Scientist: How does a small helical protein grip a surface where hydrophobic side chains lie among acidic groups and exposed backbone? That is the problem posed by this patch of strands and loops on archaeal ribonuclease P protein component 1.

The target sequence is: MKRRDFMKQEFIGLNVEVIGSAHPGYRDISGIVVDETRNTLTIEVNGREKMIPKPGNDFQFTFQGKKIAIKGDEIRHRPEDRIKKCR

The starting minibinder, 94 residues long, is: SREHRRQLRNFVRAALKIIQRARGLFERAAAGFGGKSAEGYRRVASELIEKAVVEIRAKAREIMPDASEAEVEYQVARQREELRFEAEKVLAEQ

Modelled complex:
């Protein structure tokens, strides 16, 4: 899948890992996306929800068995705006 | 749609509670084998996974009542893969 096609997908429910961050507390966080806003992803890790800012963080999603690396700055949109409406 | 995203969010949270419970069952199964039979553990884990999938499918139908059967099965399949991942993670921790 091309990255542009992936960026139009619903991220809720996907496995994700924080693969790059200037903040050591965010590095290697891995779990399931449970919510998304314009500027954050909320990831469940071991029964706890962690809200990770999109700016300054790099994410690796697993989608359809493939790993896709996305910079958080590239997806700073409300999910409804990022996911194209059929027209 | 906004309503569809809300329902999906609620379903994923419900599914993760089921997966967390299943992880506890995987841990008990792994302890029972004492790290001595990965094949035996995986056989038990596979049975536990399918029981959890039944519960997850029921939650999908309850929480996303307007979702097609194809969408339900797509979402359930994603949660089955998470269950498999968790079961293997438990094995690796032994």
């Amino acid at each position: 899948m091309k990255r542009r096609d992936f960026m139009k997908q619903e991220f809720i429910g996907l496995n994700v890992e924080v693969i790059g961050s200037a903040h050591p507390g965010y590095r290697d966080i891995s779990g399931i996306v449970v919510d998304e806003t314009r500027n954050t992803l909320t990831i469940e890790v071991n029964g706890r929800e962690k809200m990770i800012p999109k700016p300054g963080n790099d994410f690796q999603f697993t989608f359809q068995g493939k790993k896709i690396a996305i910079k958080g700055d590239e997806i700073r949109h409300r999910p409804e705006d990022r996911i194209k409406k059929c027209r | 749609s906004r309503e569809h995203r809300r329902q999906l969010r609620n379903f994923v949270r419900a599914a993760l509670k089921i997966i967390q419970r299943a992880r506890g069952l995987f841990e008990r199964a792994a302890a029972g084998f004492g790290g001595k039979s990965a094949e035996g553990y995986r056989r038990v884990a596979s049975e536990l996974i399918e029981k959890a999938v039944v519960e997850i499918r029921a939650k999908a139908r309850e929480i996303m009542p307007d979702a097609s059967e194809a969408e339900v099965e797509y979402q359930v399949a994603r949660q089955r893969e998470e269950l498999r991942f968790e079961a293997e993670k438990v094995l690796a921790e032994q």

Colleague: All the structures and outcomes here are computed predictions, and none is a laboratory measurement. At the start, the binder's helix 1 lies across target Ile12, Ile32 and Val34, with arginines reaching target Glu10, Asp35 and Glu49. Helix 3 sits by target Leu14 and Asn15. Every replacement is in the binder, and each mutant is compared with the best design so far, the current lead.

Scientist: What does E3N do in helix 1?

Colleague: It is predicted to be neutral. Neither Glu3 nor Asn3 keeps a contact with the target. Binder Arg9 stops resting against target Ile12, at no evident cost, and the starting design remains the current lead.

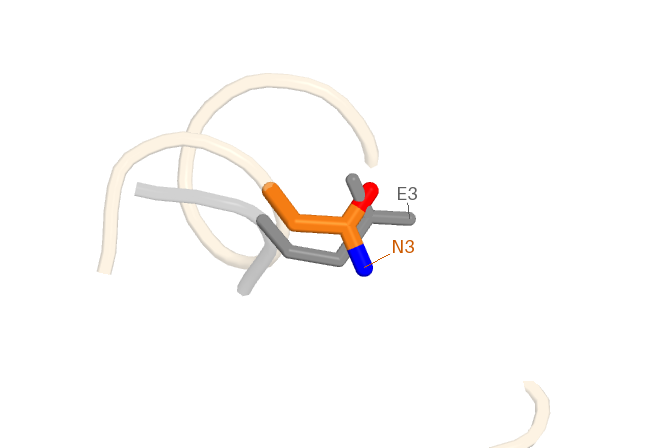
E3N is shown with the old side chain gray and the new one orange; target residues, blue in close-ups, are too distant to appear. Here and below, any dashes link polar atoms that lie close in one sampled model; the description keeps to bonds found in a majority of the models.

Scientist: And R78V, in helix 3?

Colleague: That replacement is predicted to be deleterious and is dropped. Binder Arg78 hydrogen-bonds to the backbone of target Ile12 and lies against target Leu14. A short, branched valine probably cannot reach as far, but the mutant has no reliable bound arrangement to confirm this.

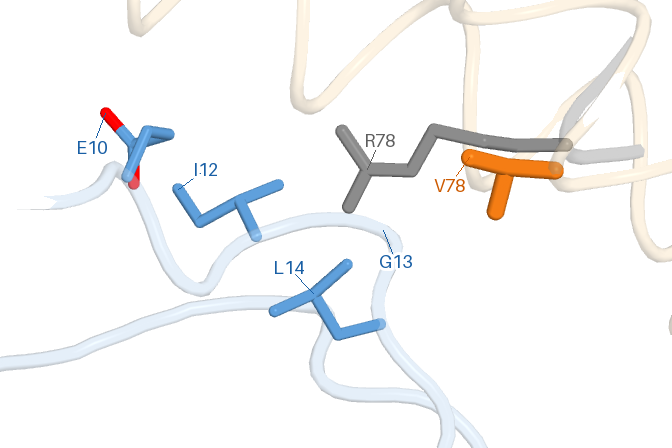
R78V is shown with target Glu10, Ile12, Gly13 and Leu14.

Scientist: How does V12K fare in helix 1?

Colleague: The prediction is deleterious, so valine stays. Binder Val12 fits against target Ile12 and Gly13, whereas the lysine mutant cannot be placed with confidence. A long, charged side chain is plausibly hard to accommodate in that close, largely nonpolar contact.

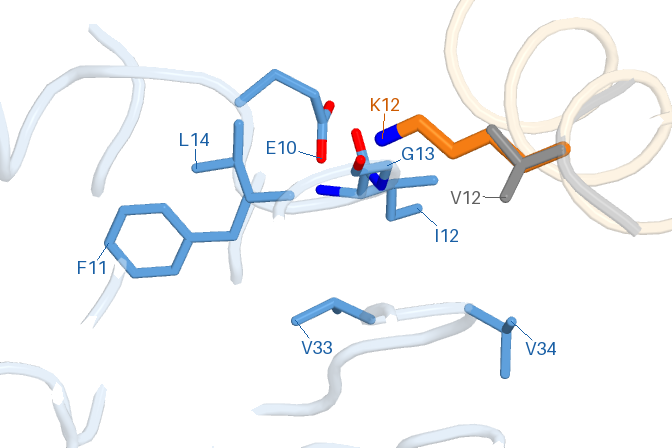
V12K is laid onto the earlier design's pose, near target Ile12, Gly13, Val33 and Val34.

Scientist: What about L8F, R13K and R78W together?

Colleague: They are predicted to be deleterious and are not kept. In helix 1, binder Leu8 meets target Glu10 and Ile12, while binder Arg13 touches target Val34 and forms a salt bridge with Glu49. The rings at binder positions 8 and 78 may crowd the interface, but the mutant's placement is uncertain and no single replacement can be blamed.

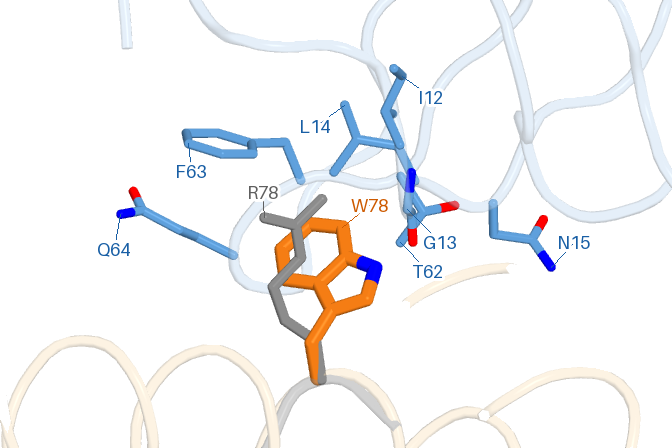
R78W is overlaid on the earlier design's pose, near target Leu14, Asn15, Thr62 and Phe63.

Scientist: Suppose the replacements are L8K, R9K and K89Y.

Colleague: This mutant is also predicted to be deleterious, leaving the lead unchanged. Binder Arg9 pairs with target Asp35 and lies over Ile12 and Val34, while binder Lys89 in helix 3 has no lasting contact. The new contacts cannot be trusted, though putting a charge where binder Leu8 covers target Ile12 is one possible cost.

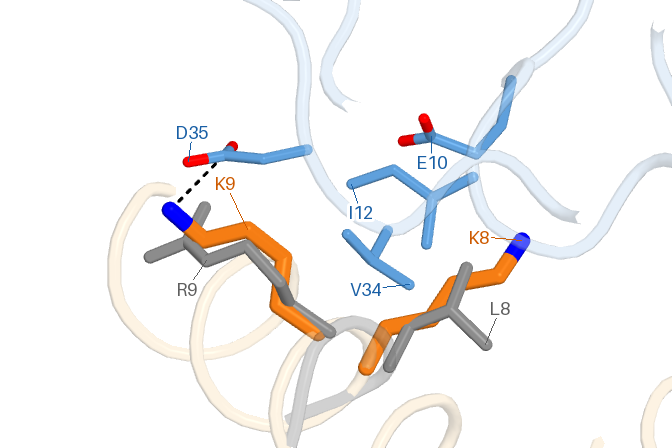
R9K and L8K appear with target Glu10, Ile12, Val34 and Asp35.

Scientist: What comes of R13S, Y74E and E82D?

Colleague: The predicted effect is neutral, and none is carried forward. Binder Ser13 gives up the contacts with target Val34 and Glu49. In helix 3, Asp82 still touches target Ile32 but loses the glutamate's hydrogen bond to target Asn15, and position 74 only grazes the target either way. Binder Arg78 gains a bond to the backbone of target Glu10, which may offset the losses.

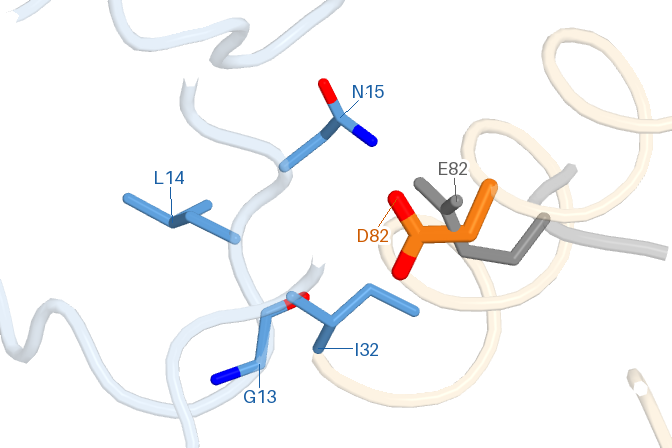
E82D is shown with target Gly13, Leu14, Asn15 and Ile32.

Scientist: And F85I with E86F, farther along helix 3?

Colleague: The pair is predicted to be beneficial, and this mutant becomes the current lead. The contacts do not explain why. Neither position steadily touches the target before or after, and binder Arg78 even loses its bond to the backbone of target Ile12.

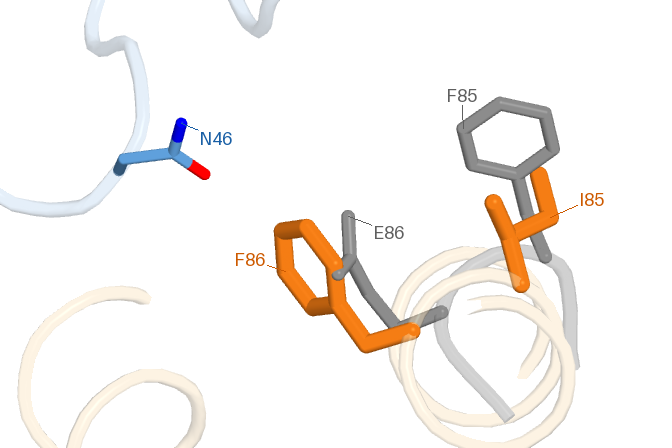
F85I and E86F appear with target Asn46.

Scientist: How do R5E, R13T and Y74W compare with that lead?

Colleague: They are predicted to be strongly deleterious and are discarded. In helix 1, binder Arg5 pairs with target Glu10 and leans on Pro79, while binder Arg13 pairs with target Glu49. Binder Tyr74 just brushes target Phe63. No dependable complex emerges for the mutant, but removing both positive charges and placing an acid near target Glu10 could well cause repulsion.

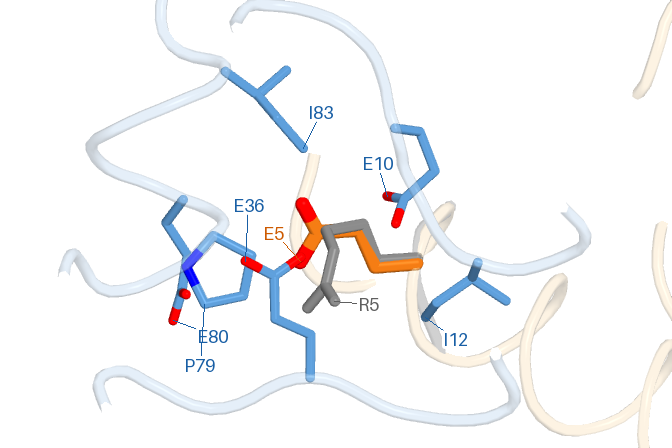
R5E is laid onto the earlier design's pose, near target Glu10, Glu36, Pro79 and Glu80.

Scientist: What happens with Y74R, Q75M and R78E, all in helix 3?

Colleague: Together they are predicted to be neutral, so the lead stands. Binder Arg74 and Met75 make no stable contact, and Glu78 leaves target Leu14 to skim Gln64. Meanwhile binder Gln20 gains a hydrogen bond to the backbone of target Gly47. In this setting, at least, the binder can apparently do without Arg78.

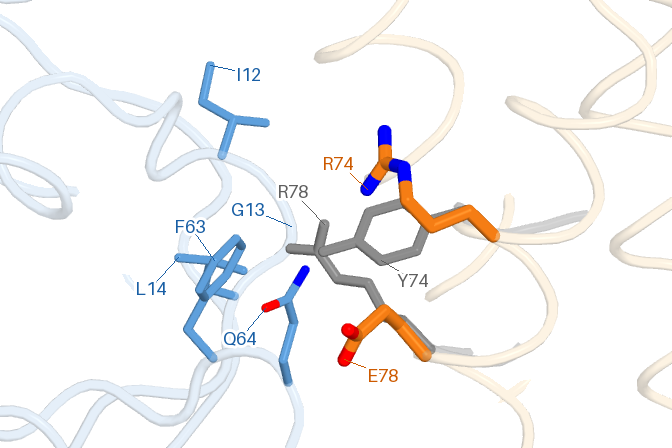
R78E and Y74R are shown with target Leu14, Phe63 and Gln64.

Scientist: What about L16A, Y74I and I85R?

Colleague: This set is predicted to be beneficial, and all three enter the current lead. In helix 1, Ala16 keeps the leucine's contact with target Glu44 but not Ile32. Binder Ile74 has no steady partner, and Arg85 grazes target Asn15. Binder Gln20 gains a bond to the backbone of target Gly47, while binder Val12 loses contact with target Gly13. The smaller alanine may let the helix settle differently, but its share cannot be separated.

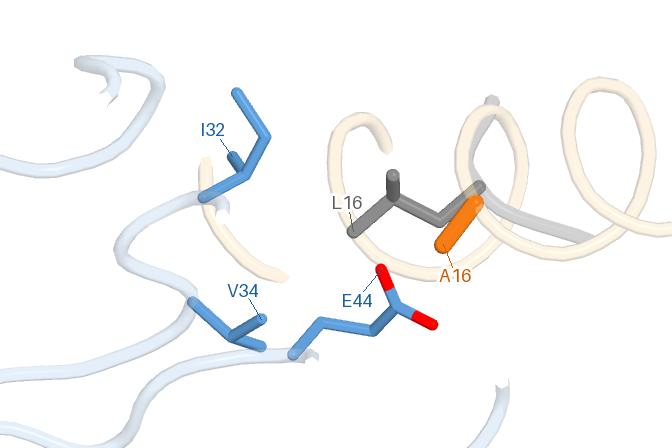
L16A is shown with target Ile32, Val34 and Glu44.

Scientist: And L8P, R13E and A16I, all in helix 1?

Colleague: The prediction is strongly deleterious, and none is retained. With no credible bound model, the reasons are inferences. Proline may distort the helix where it meets target Ile12, binder Glu13 would face its like charge on target Glu49, and isoleucine adds bulk beside target Glu44.

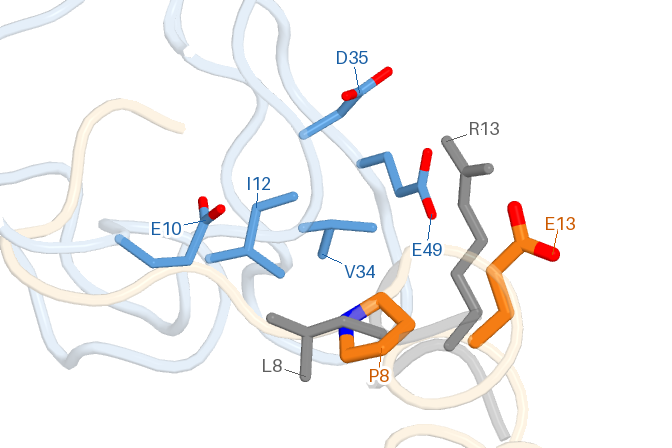
R13E and L8P are overlaid on the earlier design's pose, near target Glu10, Ile12, Val34 and Glu49.

Scientist: What does E82N do alone?

Colleague: It is predicted to be strongly beneficial and gives a new lead. Binder Glu82 hydrogen-bonds to target Asn15, whereas Asn82 bonds to the backbone of target Gly13. Both rest on target Ile32. Binder Gln79 now also bonds to that glycine's backbone, and binder Arg9 and Val12 regain target Ile12 and Gly13, respectively. An amide can donate a hydrogen bond to a backbone carbonyl, which a carboxylate cannot, and that probably helps both helices seat against the strand.

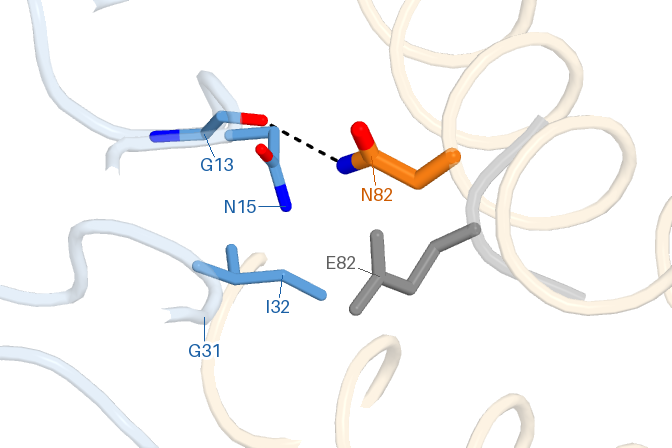
E82N is shown with target Gly13, Asn15, Gly31 and Ile32.

Scientist: What if I74Y restores the tyrosine?

Colleague: That is predicted to be neutral, so isoleucine stays. Binder Ile74 has no lasting contact, and the ring only brushes target Gln9 and Phe63, as might be expected at the rim of an interface.

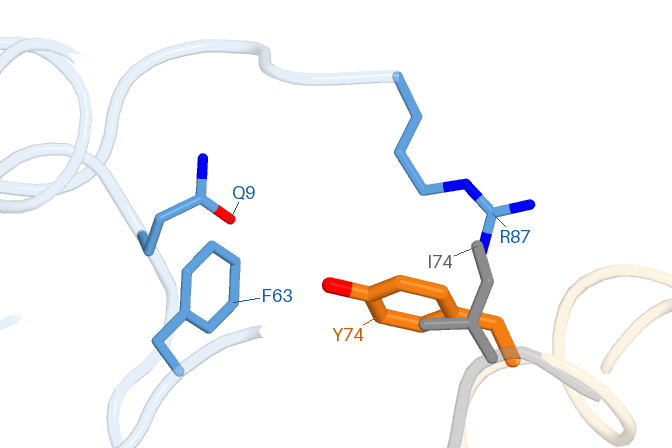
I74Y appears with target Gln9, Phe63 and Arg87.

Scientist: How about V12S, Q20S and F86V?

Colleague: A strongly deleterious effect is predicted, and the lead holds. In that lead, binder Val12 nestles among target Ile12, Gly13 and Val34. Serine keeps only the last of these, although it bonds to the backbone of target Val33. Binder Phe86 by now lies on target Ile32, a contact valine loses. In helix 1, Ser20 barely reaches target Asn46, where the glutamine rested, and binder Arg23 loses its bond to that residue. The new hydrogen bond apparently cannot repay so much lost packing.

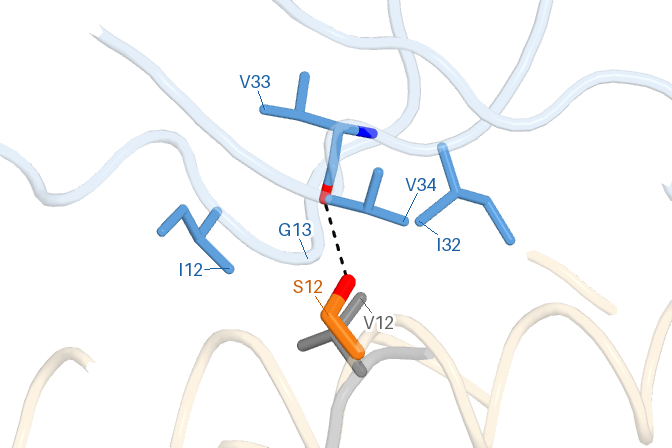
V12S is shown with target Ile12, Gly13, Val33 and Val34.

Scientist: And L8V, R23G and R78D?

Colleague: These too are predicted to be strongly deleterious and are left behind. Binder Val8 scarcely reaches target Ile12, and Gly23 in helix 1 has no side chain to bond with target Asn46. Binder Asp78 loses the arginine's bond to the backbone of target Glu10 and only skims Gly13 and Leu14. Binder Phe86 also comes off target Ile32. Each replacement shortens a side chain in contact, so the cost may be shared.

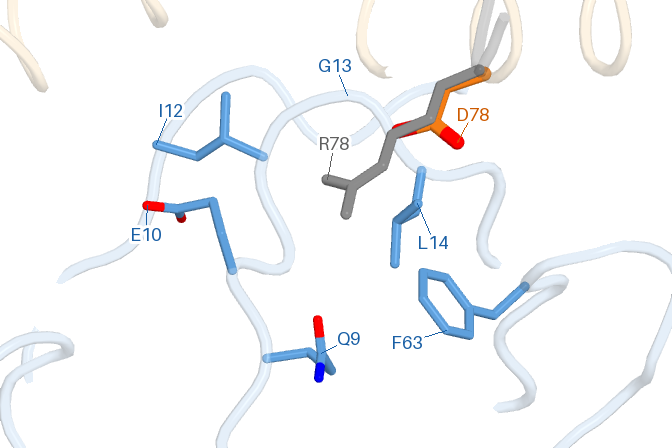
R78D is shown with target Glu10, Ile12, Gly13 and Leu14.

Scientist: What is the effect of L8H with R23K?

Colleague: It is predicted to be deleterious, and neither is adopted. Binder Lys23 preserves the hydrogen bond to target Asn46, while binder His8 keeps target Ile12 but loses Glu10. This suggests that a polar ring fits less well than leucine, though the pair does not isolate it.

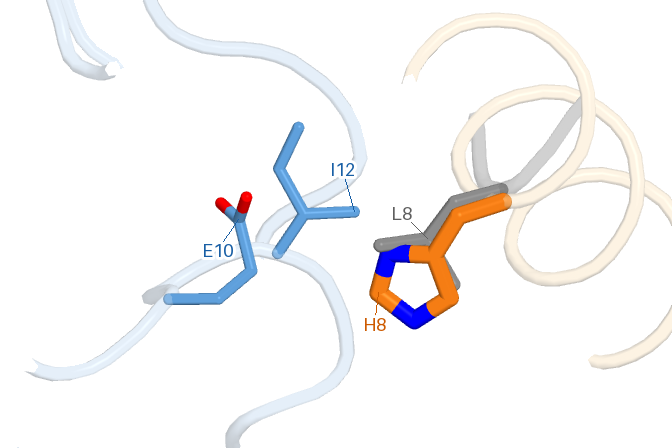
L8H appears with target Glu10 and Ile12.

Scientist: What about R5H, Q20R and R85I?

Colleague: The mutant is predicted to be beneficial and takes over as the current lead. Binder His5 hydrogen-bonds to target Glu10, replacing the salt bridge and giving up target Pro79. Binder Arg20 lies along target Asn46 and Gly47 and bonds to the asparagine's backbone, as binder Arg23 lets go. Binder Ile85 touches target Asn15 and Thr62, as the arginine had come to do. Nearby, binder Glu81 gains target Thr62 and a backbone bond to Gln64, and binder Asn82 adds one to target Asn15. These backbone bonds may explain the gain, which belongs to the whole set.

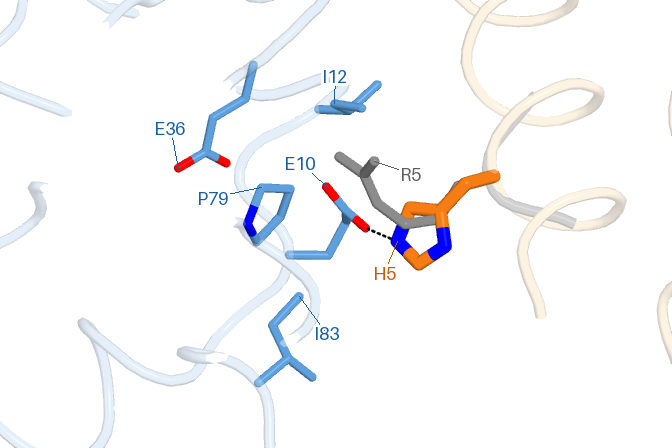
R5H is shown with target Glu10, Ile12, Glu36 and Pro79.

Scientist: How do A16Q, E81D and N82D fare?

Colleague: They are predicted to be strongly deleterious, so the lead is unchanged. In helix 3, Asp82 keeps a bond to target Asn15 and contact with Ile32, but loses the backbone bonds to target Gly13 and Asn15. That fits the inferred value of a donor here. The shorter binder Asp81 loses the backbone bonds to target Gln64 and Gly65, and binder Arg13, Gln79 and Phe86 shed contacts too. Binder Gln16 reaches target Ile32 and binder Arg20 pairs with target Glu44, but such gains evidently fall short.

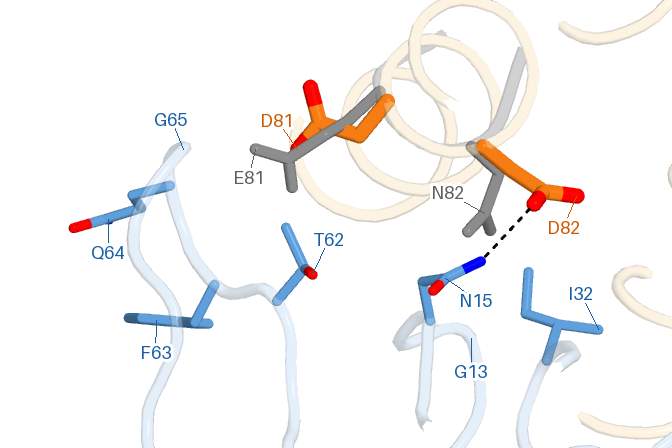
N82D and E81D appear with target Gly13, Asn15, Ile32, Gln64 and Gly65.

Scientist: And R78L, E81L and F86I?

Colleague: The predicted result is deleterious, and they are not kept. Binder Leu78 rests against target Leu14 and Phe63, but neither leucine side chain can replace the bonds to the target backbone at Glu10, Gln64 and Gly65. Binder Ile86 misses target Ile32, and binder Asn82 loses part of its hold on target Asn15. Nonpolar surface seems a poor substitute for this polar network.

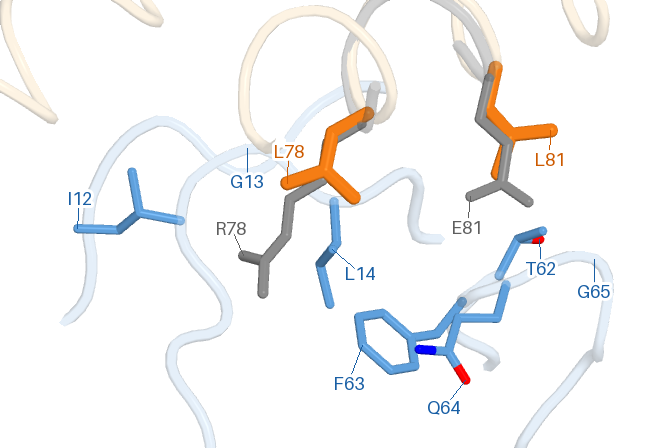
R78L and E81L are shown with target Leu14, Thr62, Phe63, Gln64 and Gly65.

Scientist: Which design ranks highest overall?

Colleague: The one carrying R5H, L16A, Q20R, Y74I, E82N, F85I and E86F. Relative to the start, the combination is predicted to be strongly beneficial, and its interface is modelled with confidence.

Its sequence is: SREHHRQLRNFVRAAAKIIRRARGLFERAAAGFGGKSAEGYRRVASELIEKAVVEIRAKAREIMPDASEAEVEIQVARQRENLRIFAEKVLAEQ

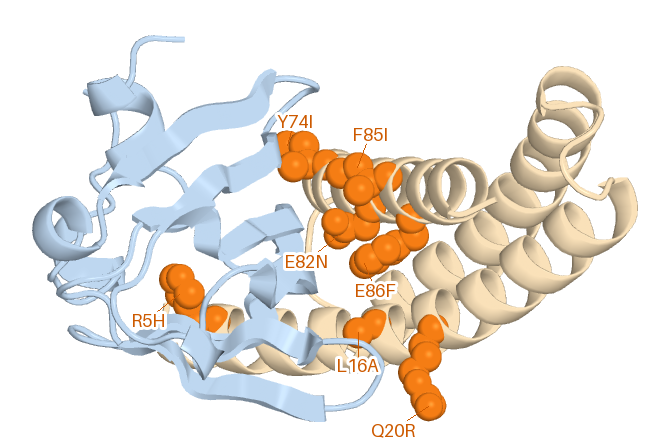
The whole final complex shows the target in pale blue and the binder in pale orange, with side chains that differ from the start as orange spheres.

Scientist: So what does this target want from a binder?

Colleague: The predictions favor hydrogen bonds to its exposed backbone, arranged around snug nonpolar contacts. The clearest case is a neutral amide at binder position 82, facing target Gly13 and Asn15. Binder Arg20, Arg78, Gln79 and Glu81 extend that network with long polar side chains, though their individual worth is less certain.

For packing, the favored binder has aliphatic Leu8 and Val12 over target Ile12, a small Ala16 by target Glu44, Ile19 and Phe86 on target Ile32, and Ile85 against target Thr62. Binder His5, Arg9 and Arg13 offer a donor or a positive charge to target Glu10, Asp35 and Glu49, while binder positions 3 and 74 appear tolerant.

The predictions argue against lysine at binder position 12 and valine at 78. With less certainty, because the replacements come in groups, they also disfavor replacing binder Leu8 or Phe86, shortening Glu81, putting serine at 12, or setting acids at 5 and 13 opposite the target's own. At position 82, they favor keeping the amide over either acid.